A cysteine sits on a strand beside methionines and leucines, with helices running alongside. This is our site on the target, an EthD domain-containing protein from Alphaproteobacteria, and the binder is a nanobody. All structures and binding outcomes here are computed, and none has been checked by experiment.

Target sequence: MFKAVCLLKRRPGMSFEEFVEYYETNHRKLGEKWLNGPTRYVRRYLHPVNNPVSGETPELDYDVLTEMWFETREAFDVAMAALSRPEAAQEILEDEVKLFDRSKISLCWIEERESDLR

Starting nanobody: EVQLVESGGGLVQPGGSLRLSCVGSGRGFRDLSLGWYRQAPGQEPEFLARITYSGYTFYADSVKGRFTISRDLAKSTVYLQMDYLKPEDTAVYYCNAIMVFLSLEAWGQGTQVTVSS

Predicted structure:
Amino acid sequence: MFKAVCLLKRRPGMSFEEFVEYYETNHRKLGEKWLNGPTRYVRRYLHPVNNPVSGETPELDYDVLTEMWFETREAFDVAMAALSRPEAAQEILEDEVKLFDRSKISLCWIEERESDLR
Amino acid sequence: EVQLVESGGGLVQPGGSLRLSCVGSGRGFRDLSLGWYRQAPGQEPEFLARITYSGYTFYADSVKGRFTISRDLAKSTVYLQMDYLKPEDTAVYYCNAIMVFLSLEAWGQGTQVTVSS
């Protein structure tokens, strides 16, 4: 299983509630339309916890972790190639401007180390 | 910032060949999806070819079999080999770089290709 995650921040001037609504009603559908062959496509919205020492709730560097899972690295590379087609890239890039802080988009993959809890 | 500079355009006879080059500068060239577009006067830009960061290629039907995209990562360069050129291929050719997840899109300034007797 190959697990990719985008780390994403809403654009300046957008509330968290507006961001979630736009992502789930618009950008998600573009992802479903163009993303080829994921086994999971998940947006994990982050809600910061109040810091009991400072009394403040911190501003996180990201608002959402968008996970895309694939059976293999090769399947991921095929999916990324499909997104690079002119019609897909145009729609996705144009929509990202409406939603994300472009300076804070990051992509990585997950290496997991799981404990055995009995 | 990614910057792209095209070269290799010029005048060629029908049936001839040209190779266009696009030299990139800036960090992360090997992580980019690189492509070529063309635009004739009064027409919309036309997609021609793309090579992804992982090396997958795809072509517009209008040029499939005649045009070949390739790259040299050590030279930060993408190429478009154009064979069996026709007068209809006359246009300004643009190099393009994208990275969808990073909202990156960059264009070169273009190079003129003229196919004429």

Numbering runs sequentially along each chain, not by an antibody scheme. Mutations are always in the binder, and each mutant is built on, and compared with, the best design so far.

## Mutant 1: F58D and S103A

Problem: F58 in CDR2 rests against target S84 and R85. S103 in CDR3 hydrogen-bonds to target E96 and touches R102. Is the F58D/S103A mutant predicted to bind worse than the starting design?

Solution: Yes, worse. The model finds no reliable placement for it, so contacts cannot tell us which mutation is responsible. We keep the starting design.

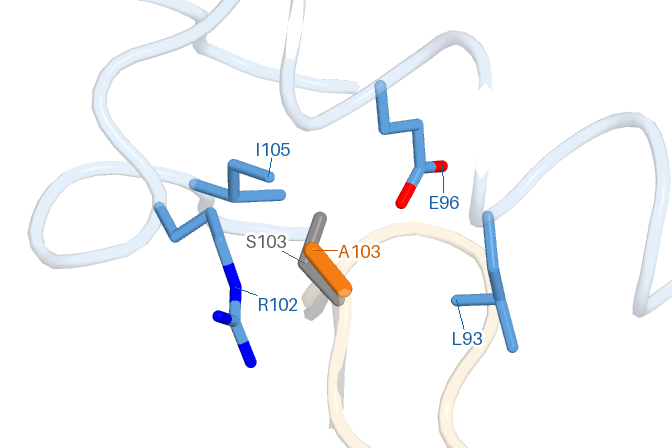
S103A near target L93, E96, R102 and I105, with the old side chain gray, the new one orange and target residues blue. Only one of the repeated predictions is pictured each time, with dashes for its possible hydrogen bonds; the text counts only contacts that most of the models share.

## Mutant 2: S54A

Problem: S54 in CDR2 lies against target D77, on a helix. Say we engineer in S54A. Predicted gain, loss, or no real change in binding?

Solution: A large predicted gain, and S54A carries forward. Alanine still touches D77, and binder Y53 now packs there too, although binder S33 loses its hydrogen bond to target S84. The serine hydroxyl had no hydrogen bond to the target, so removing it may spare the cost of stripping away its water.

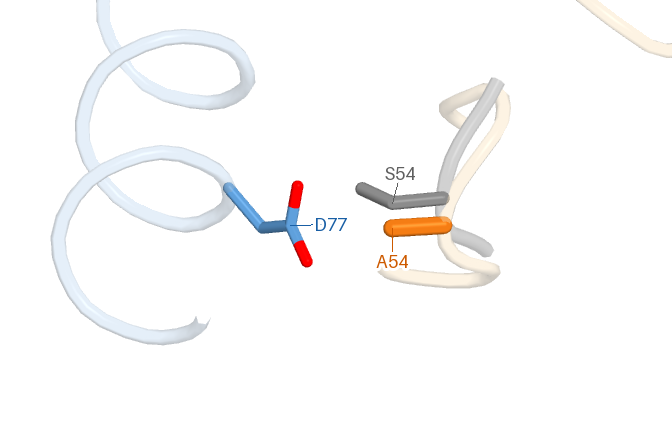
S54A beside target D77.

## Mutant 3: F58D and S103A with A54

Problem: F58 still lies on target S84 and R85, while S103 bonds to target E96 and touches both E96 and R102. Would F58D with S103A change modelled binding on this background?

Solution: Yes, it is predicted to be much weaker. Again no trustworthy complex emerges, and we discard the pair.

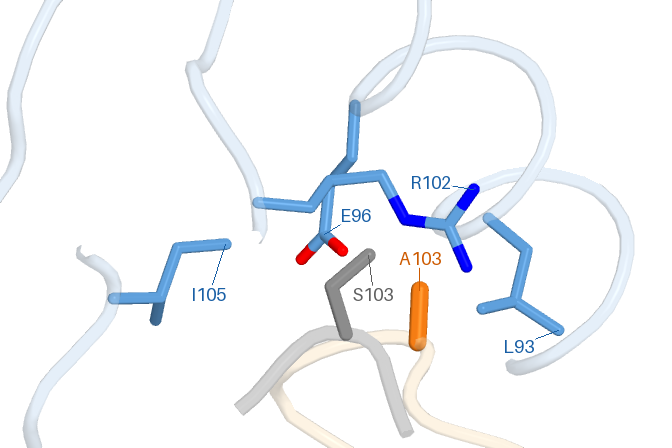
S103A with target L93, E96, R102 and I105.

## Mutant 4: T52I

Problem: T52 in CDR2 sits against target A81. The claim is that T52I would impair recognition of the target. True?

Solution: True, predicted recognition suffers badly, and the binder has no convincing pose. Isoleucine may be too bulky this close to the helix, but no contacts are available to confirm that.

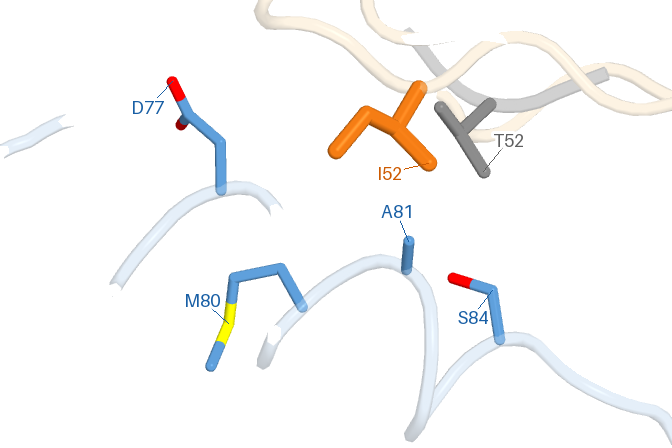
T52I near target D77, M80, A81 and S84.

## Mutant 5: F58D

Problem: F58 covers target S84 and R85. Is F58D alone predicted to bind worse than the best design so far?

Solution: Yes, far worse, with no dependable pose. This mutation is enough to do the damage without S103A. Presumably a small, charged aspartate cannot replace the ring's broad packing surface.

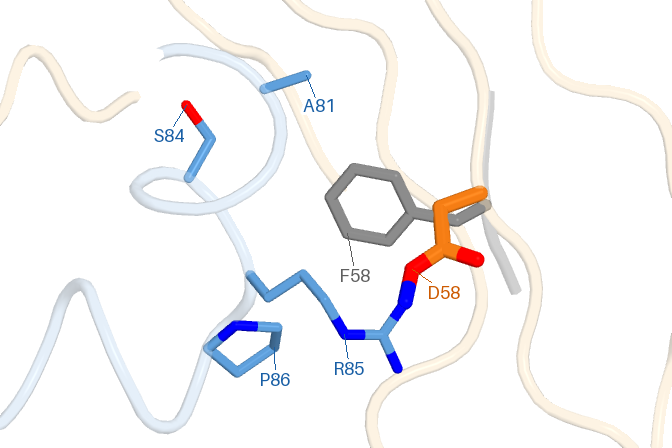
F58D near target A81, S84, R85 and P86.

## Mutant 6: Y56I and I98L

Problem: Y56 in CDR2 spans target D77, V78 and A81, and I98 in CDR3 touches target S84. Suppose we introduce Y56I and I98L. Gain, loss, or no real change?

Solution: A predicted gain, and both carry forward. I56 covers the same residues as the tyrosine, L98 reaches target A89 as well as S84, and binder S103 adds a hydrogen bond to target R102. Aliphatic side chains plausibly suit the helices' valine and alanines, though neither mutation can claim the credit alone.

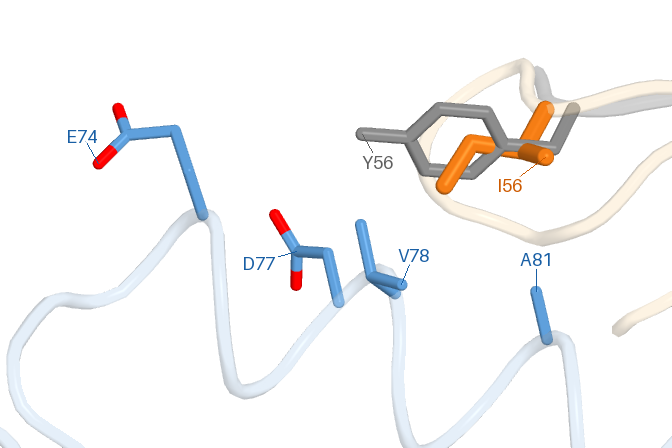
Y56I with target E74, D77, V78 and A81.

## Mutant 7: F101L

Problem: F101 in CDR3 reaches into a hydrophobic pocket formed by target C6, M68, M80, L83 and L107. Would F101L leave the binder binding any differently?

Solution: Yes, more strongly in the prediction, so we keep L101. It touches the same pocket residues, while binder V100 gains target L83 and binder L102 gains target L107. A backbone hydrogen bond from binder S103 to target R102 disappears. The smaller, more flexible leucine probably lets the loop settle more snugly.

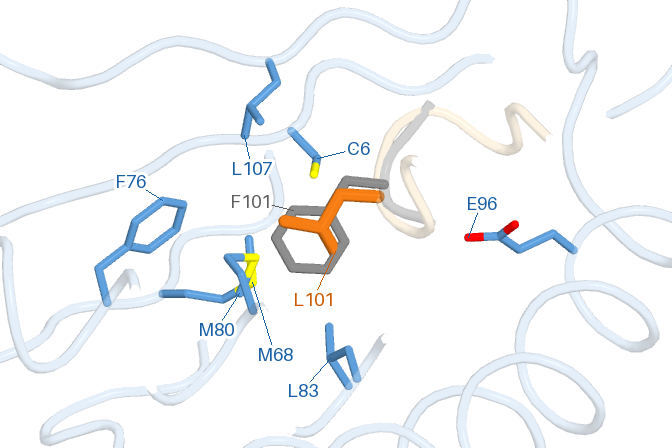
F101L among target C6, M68, F76, M80, L83, E96 and L107.

## Mutant 8: R50K and T52A

Problem: In CDR2, R50 lies against target S84 and hydrogen-bonds to its backbone, while T52 touches target A81. Is it true that R50K with T52A would impair recognition?

Solution: True, the predicted loss is large. Both positions keep their packing partners, but K50 lacks the backbone bond. Binder Y53 also leaves target M80 and switches its hydrogen bond from D77 to R73. CDR2 seems to shift along the helix, and either mutation could be the cause.

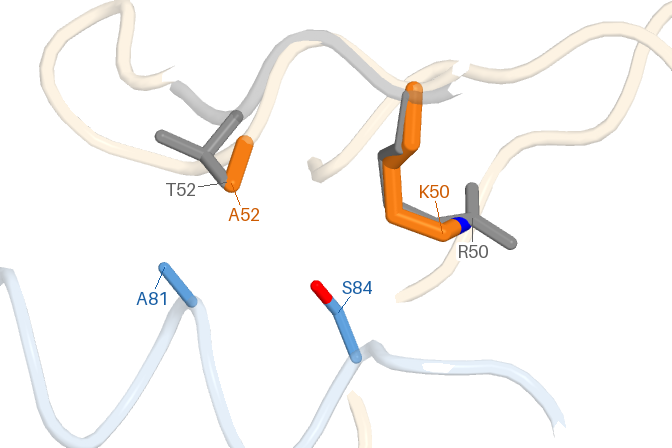
T52A and R50K beside target A81 and S84.

## Mutant 9: Y53W and S103Y

Problem: Y53 in CDR2 bonds to target D77 and leans on D77 and M80. S103 bonds to target E96 and R102. Is the Y53W/S103Y mutant expected to bind worse than the best design so far?

Solution: Yes, much worse, and it cannot be placed with confidence. Both mutations enlarge a hydrogen-bonding residue, so crowding or lost bonds at either position could be at fault.

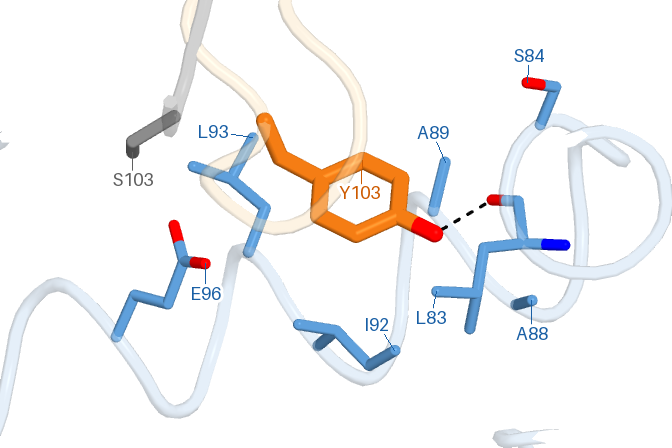
S103Y near target L83, S84, A89, I92, L93 and E96.

## Mutant 10: V100N and L102F

Problem: In CDR3, V100 nestles against target L83, A89 and I92, and L102 lies along target I105, S106 and L107. Say we make V100N and L102F. Gain, loss, or no real change?

Solution: A large predicted loss. N100 abandons its hydrophobic patch and bonds to the backbone of target M80. F102 keeps I105 but otherwise moves to target C6, L8 and E96. The new contacts apparently fail to repay the lost packing, though we cannot separate the two mutations.

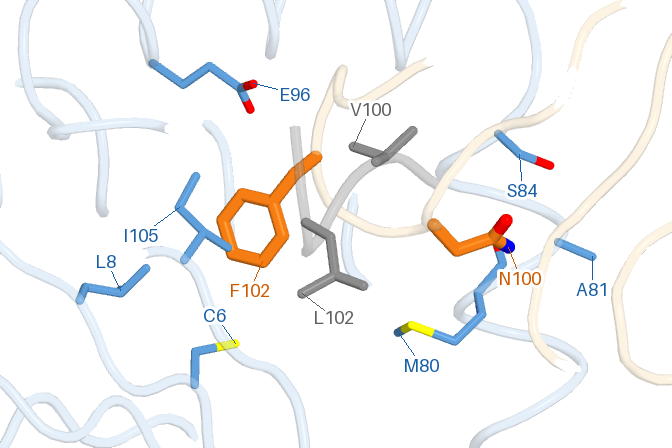
V100N and L102F among target C6, L8, M80, S84, E96 and I105.

## Mutant 11: F58D and S103A with I56, L98 and L101

Problem: F58 now rests on target A81 and R85, and S103 bonds to target E96 and R102. Would F58D with S103A alter binding here?

Solution: Yes, modelled binding is far weaker. This time there is a pose to inspect: D58 forms a salt bridge with R85 but leaves A81, and A103 loses E96 while holding R102 through a backbone bond. An exposed salt bridge competes with water, so it probably cannot make up for these losses.

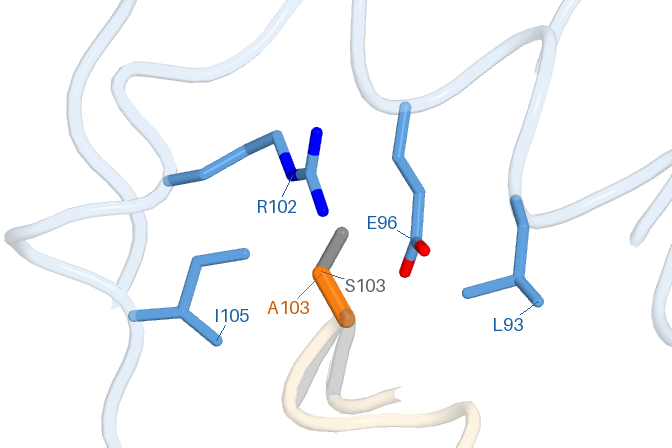
S103A alongside target L93, E96, R102 and I105.

## Mutant 12: L101G

Problem: L101 occupies the pocket of target C6, M68, M80, L83 and L107. The claim is that L101G would impair recognition. True?

Solution: True, predicted recognition is weaker. Glycine only grazes target C6, I105 and L107. With no side chain, it likely leaves the pocket empty and the loop floppier.

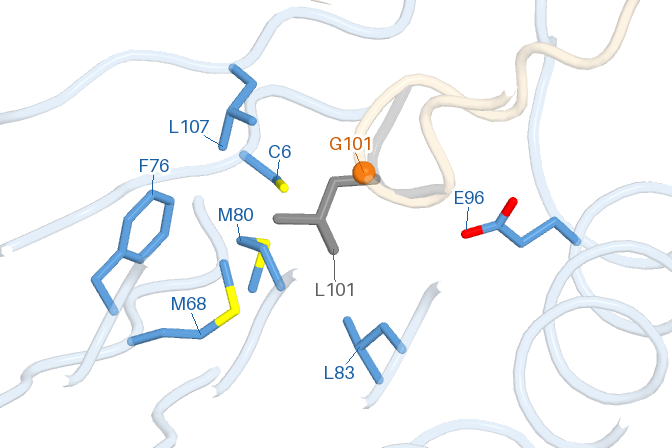
L101G with target C6, M68, F76, M80, L83, E96 and L107.

## Mutant 13: V100Y

Problem: V100 contacts target L83, A89 and I92. Is V100Y predicted to bind worse than the best design so far?

Solution: Yes, far worse. Tyrosine leaves that patch for target L107, while binder L101 loses target L83 and binder L102 loses target S106. The ring appears too large for valine's niche, disturbing its neighbors as well.

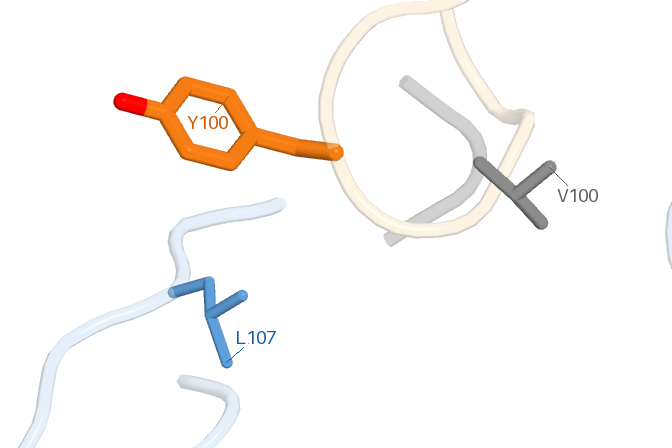
V100Y near target L107, with the old binder laid onto the new pose.

## Mutant 14: L101F and E105Y

Problem: L101 sits in the pocket around target C6, and E105 in CDR3 touches target L93. Suppose we combine L101F and E105Y. Gain, loss, or no real change?

Solution: A large predicted loss. Y105 still touches L93, but F101 misses target M80 and L83, and binder V100 loses target A89 and I92. This fits the earlier preference for leucine at 101, although E105Y may contribute.

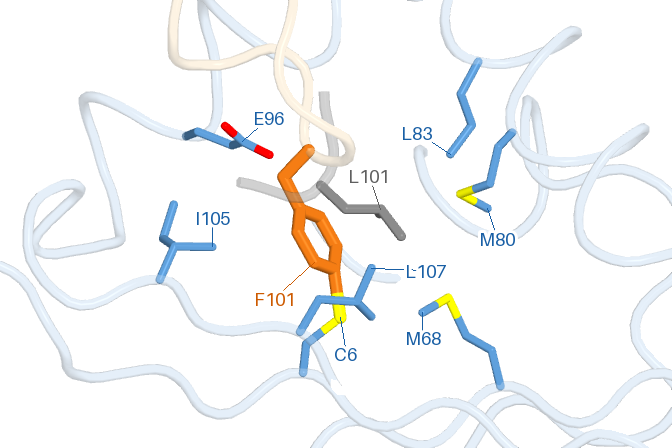
L101F among target C6, M68, M80, L83, E96, I105 and L107.

## Mutant 15: A54S

Problem: A54 touches target D77. Would A54S make any difference to binding?

Solution: Yes, it is predicted to be weaker. Serine still touches D77 without bonding to it, while binder I56 loses D77 and binder F58 loses target A81. An unpaired hydroxyl again looks like a poor fit here.

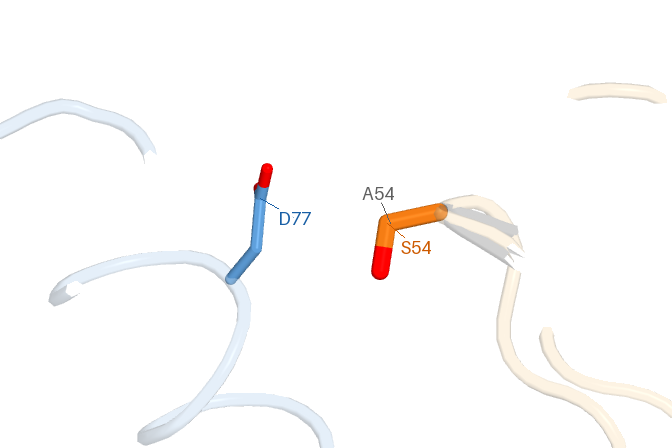
A54S beside target D77.

## Mutant 16: I56R

Problem: I56 lies across target D77, V78 and A81. Is it true that I56R would impair recognition?

Solution: True, predicted recognition falls sharply, and no credible pose remains. Arginine might in principle pair with D77, but a long, charged side chain probably suits V78 and A81 poorly.

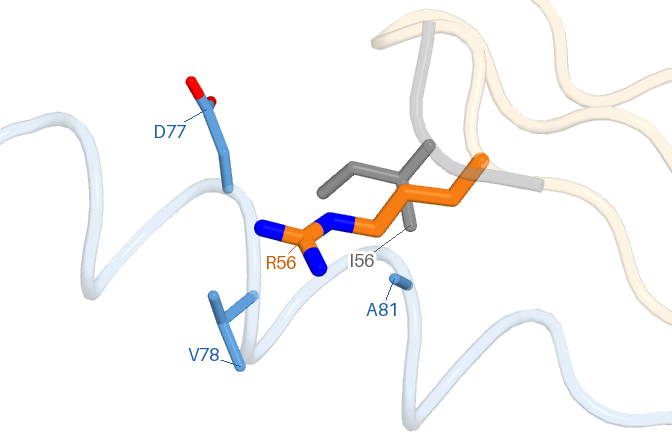
I56R near target D77, V78 and A81.

## What this target wants

The best design overall is mutant 7, carrying S54A, Y56I, I98L and F101L. Its modelled interface is confident, and its predicted binding is far better than the starting design's.

Final nanobody: EVQLVESGGGLVQPGGSLRLSCVGSGRGFRDLSLGWYRQAPGQEPEFLARITYAGITFYADSVKGRFTISRDLAKSTVYLQMDYLKPEDTAVYYCNALMVLLSLEAWGQGTQVTVSS

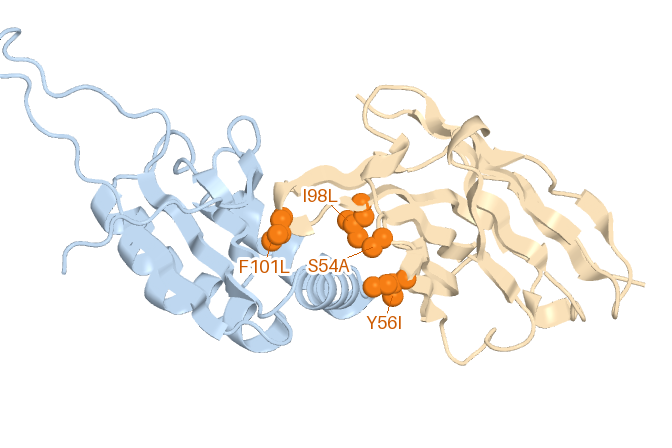
The final complex, with the target pale blue, the binder pale orange and side chains that differ from the start as orange spheres.

In CDR3, the predictions favor moderately sized aliphatic side chains. Leucine at 101 suits the target's C6 pocket better than phenylalanine or glycine, and valine at 100 fits against target L83, A89 and I92. The best design flanks these with L98 and L102 and keeps S103 bonded to target E96 and R102, though those positions were only changed in pairs.

In CDR2, the predictions favor close packing on the target helix: alanine at 54, threonine rather than isoleucine at 52, and uncharged, hydrophobic residues such as I56 and F58. Binder R50 and Y53 supply hydrogen bonds to target S84 and D77 that seem worth preserving. Avoid extra bulk at 52 or 100, and avoid trading packing at 56 or 58 for a charge, even when the target offers an opposite charge nearby.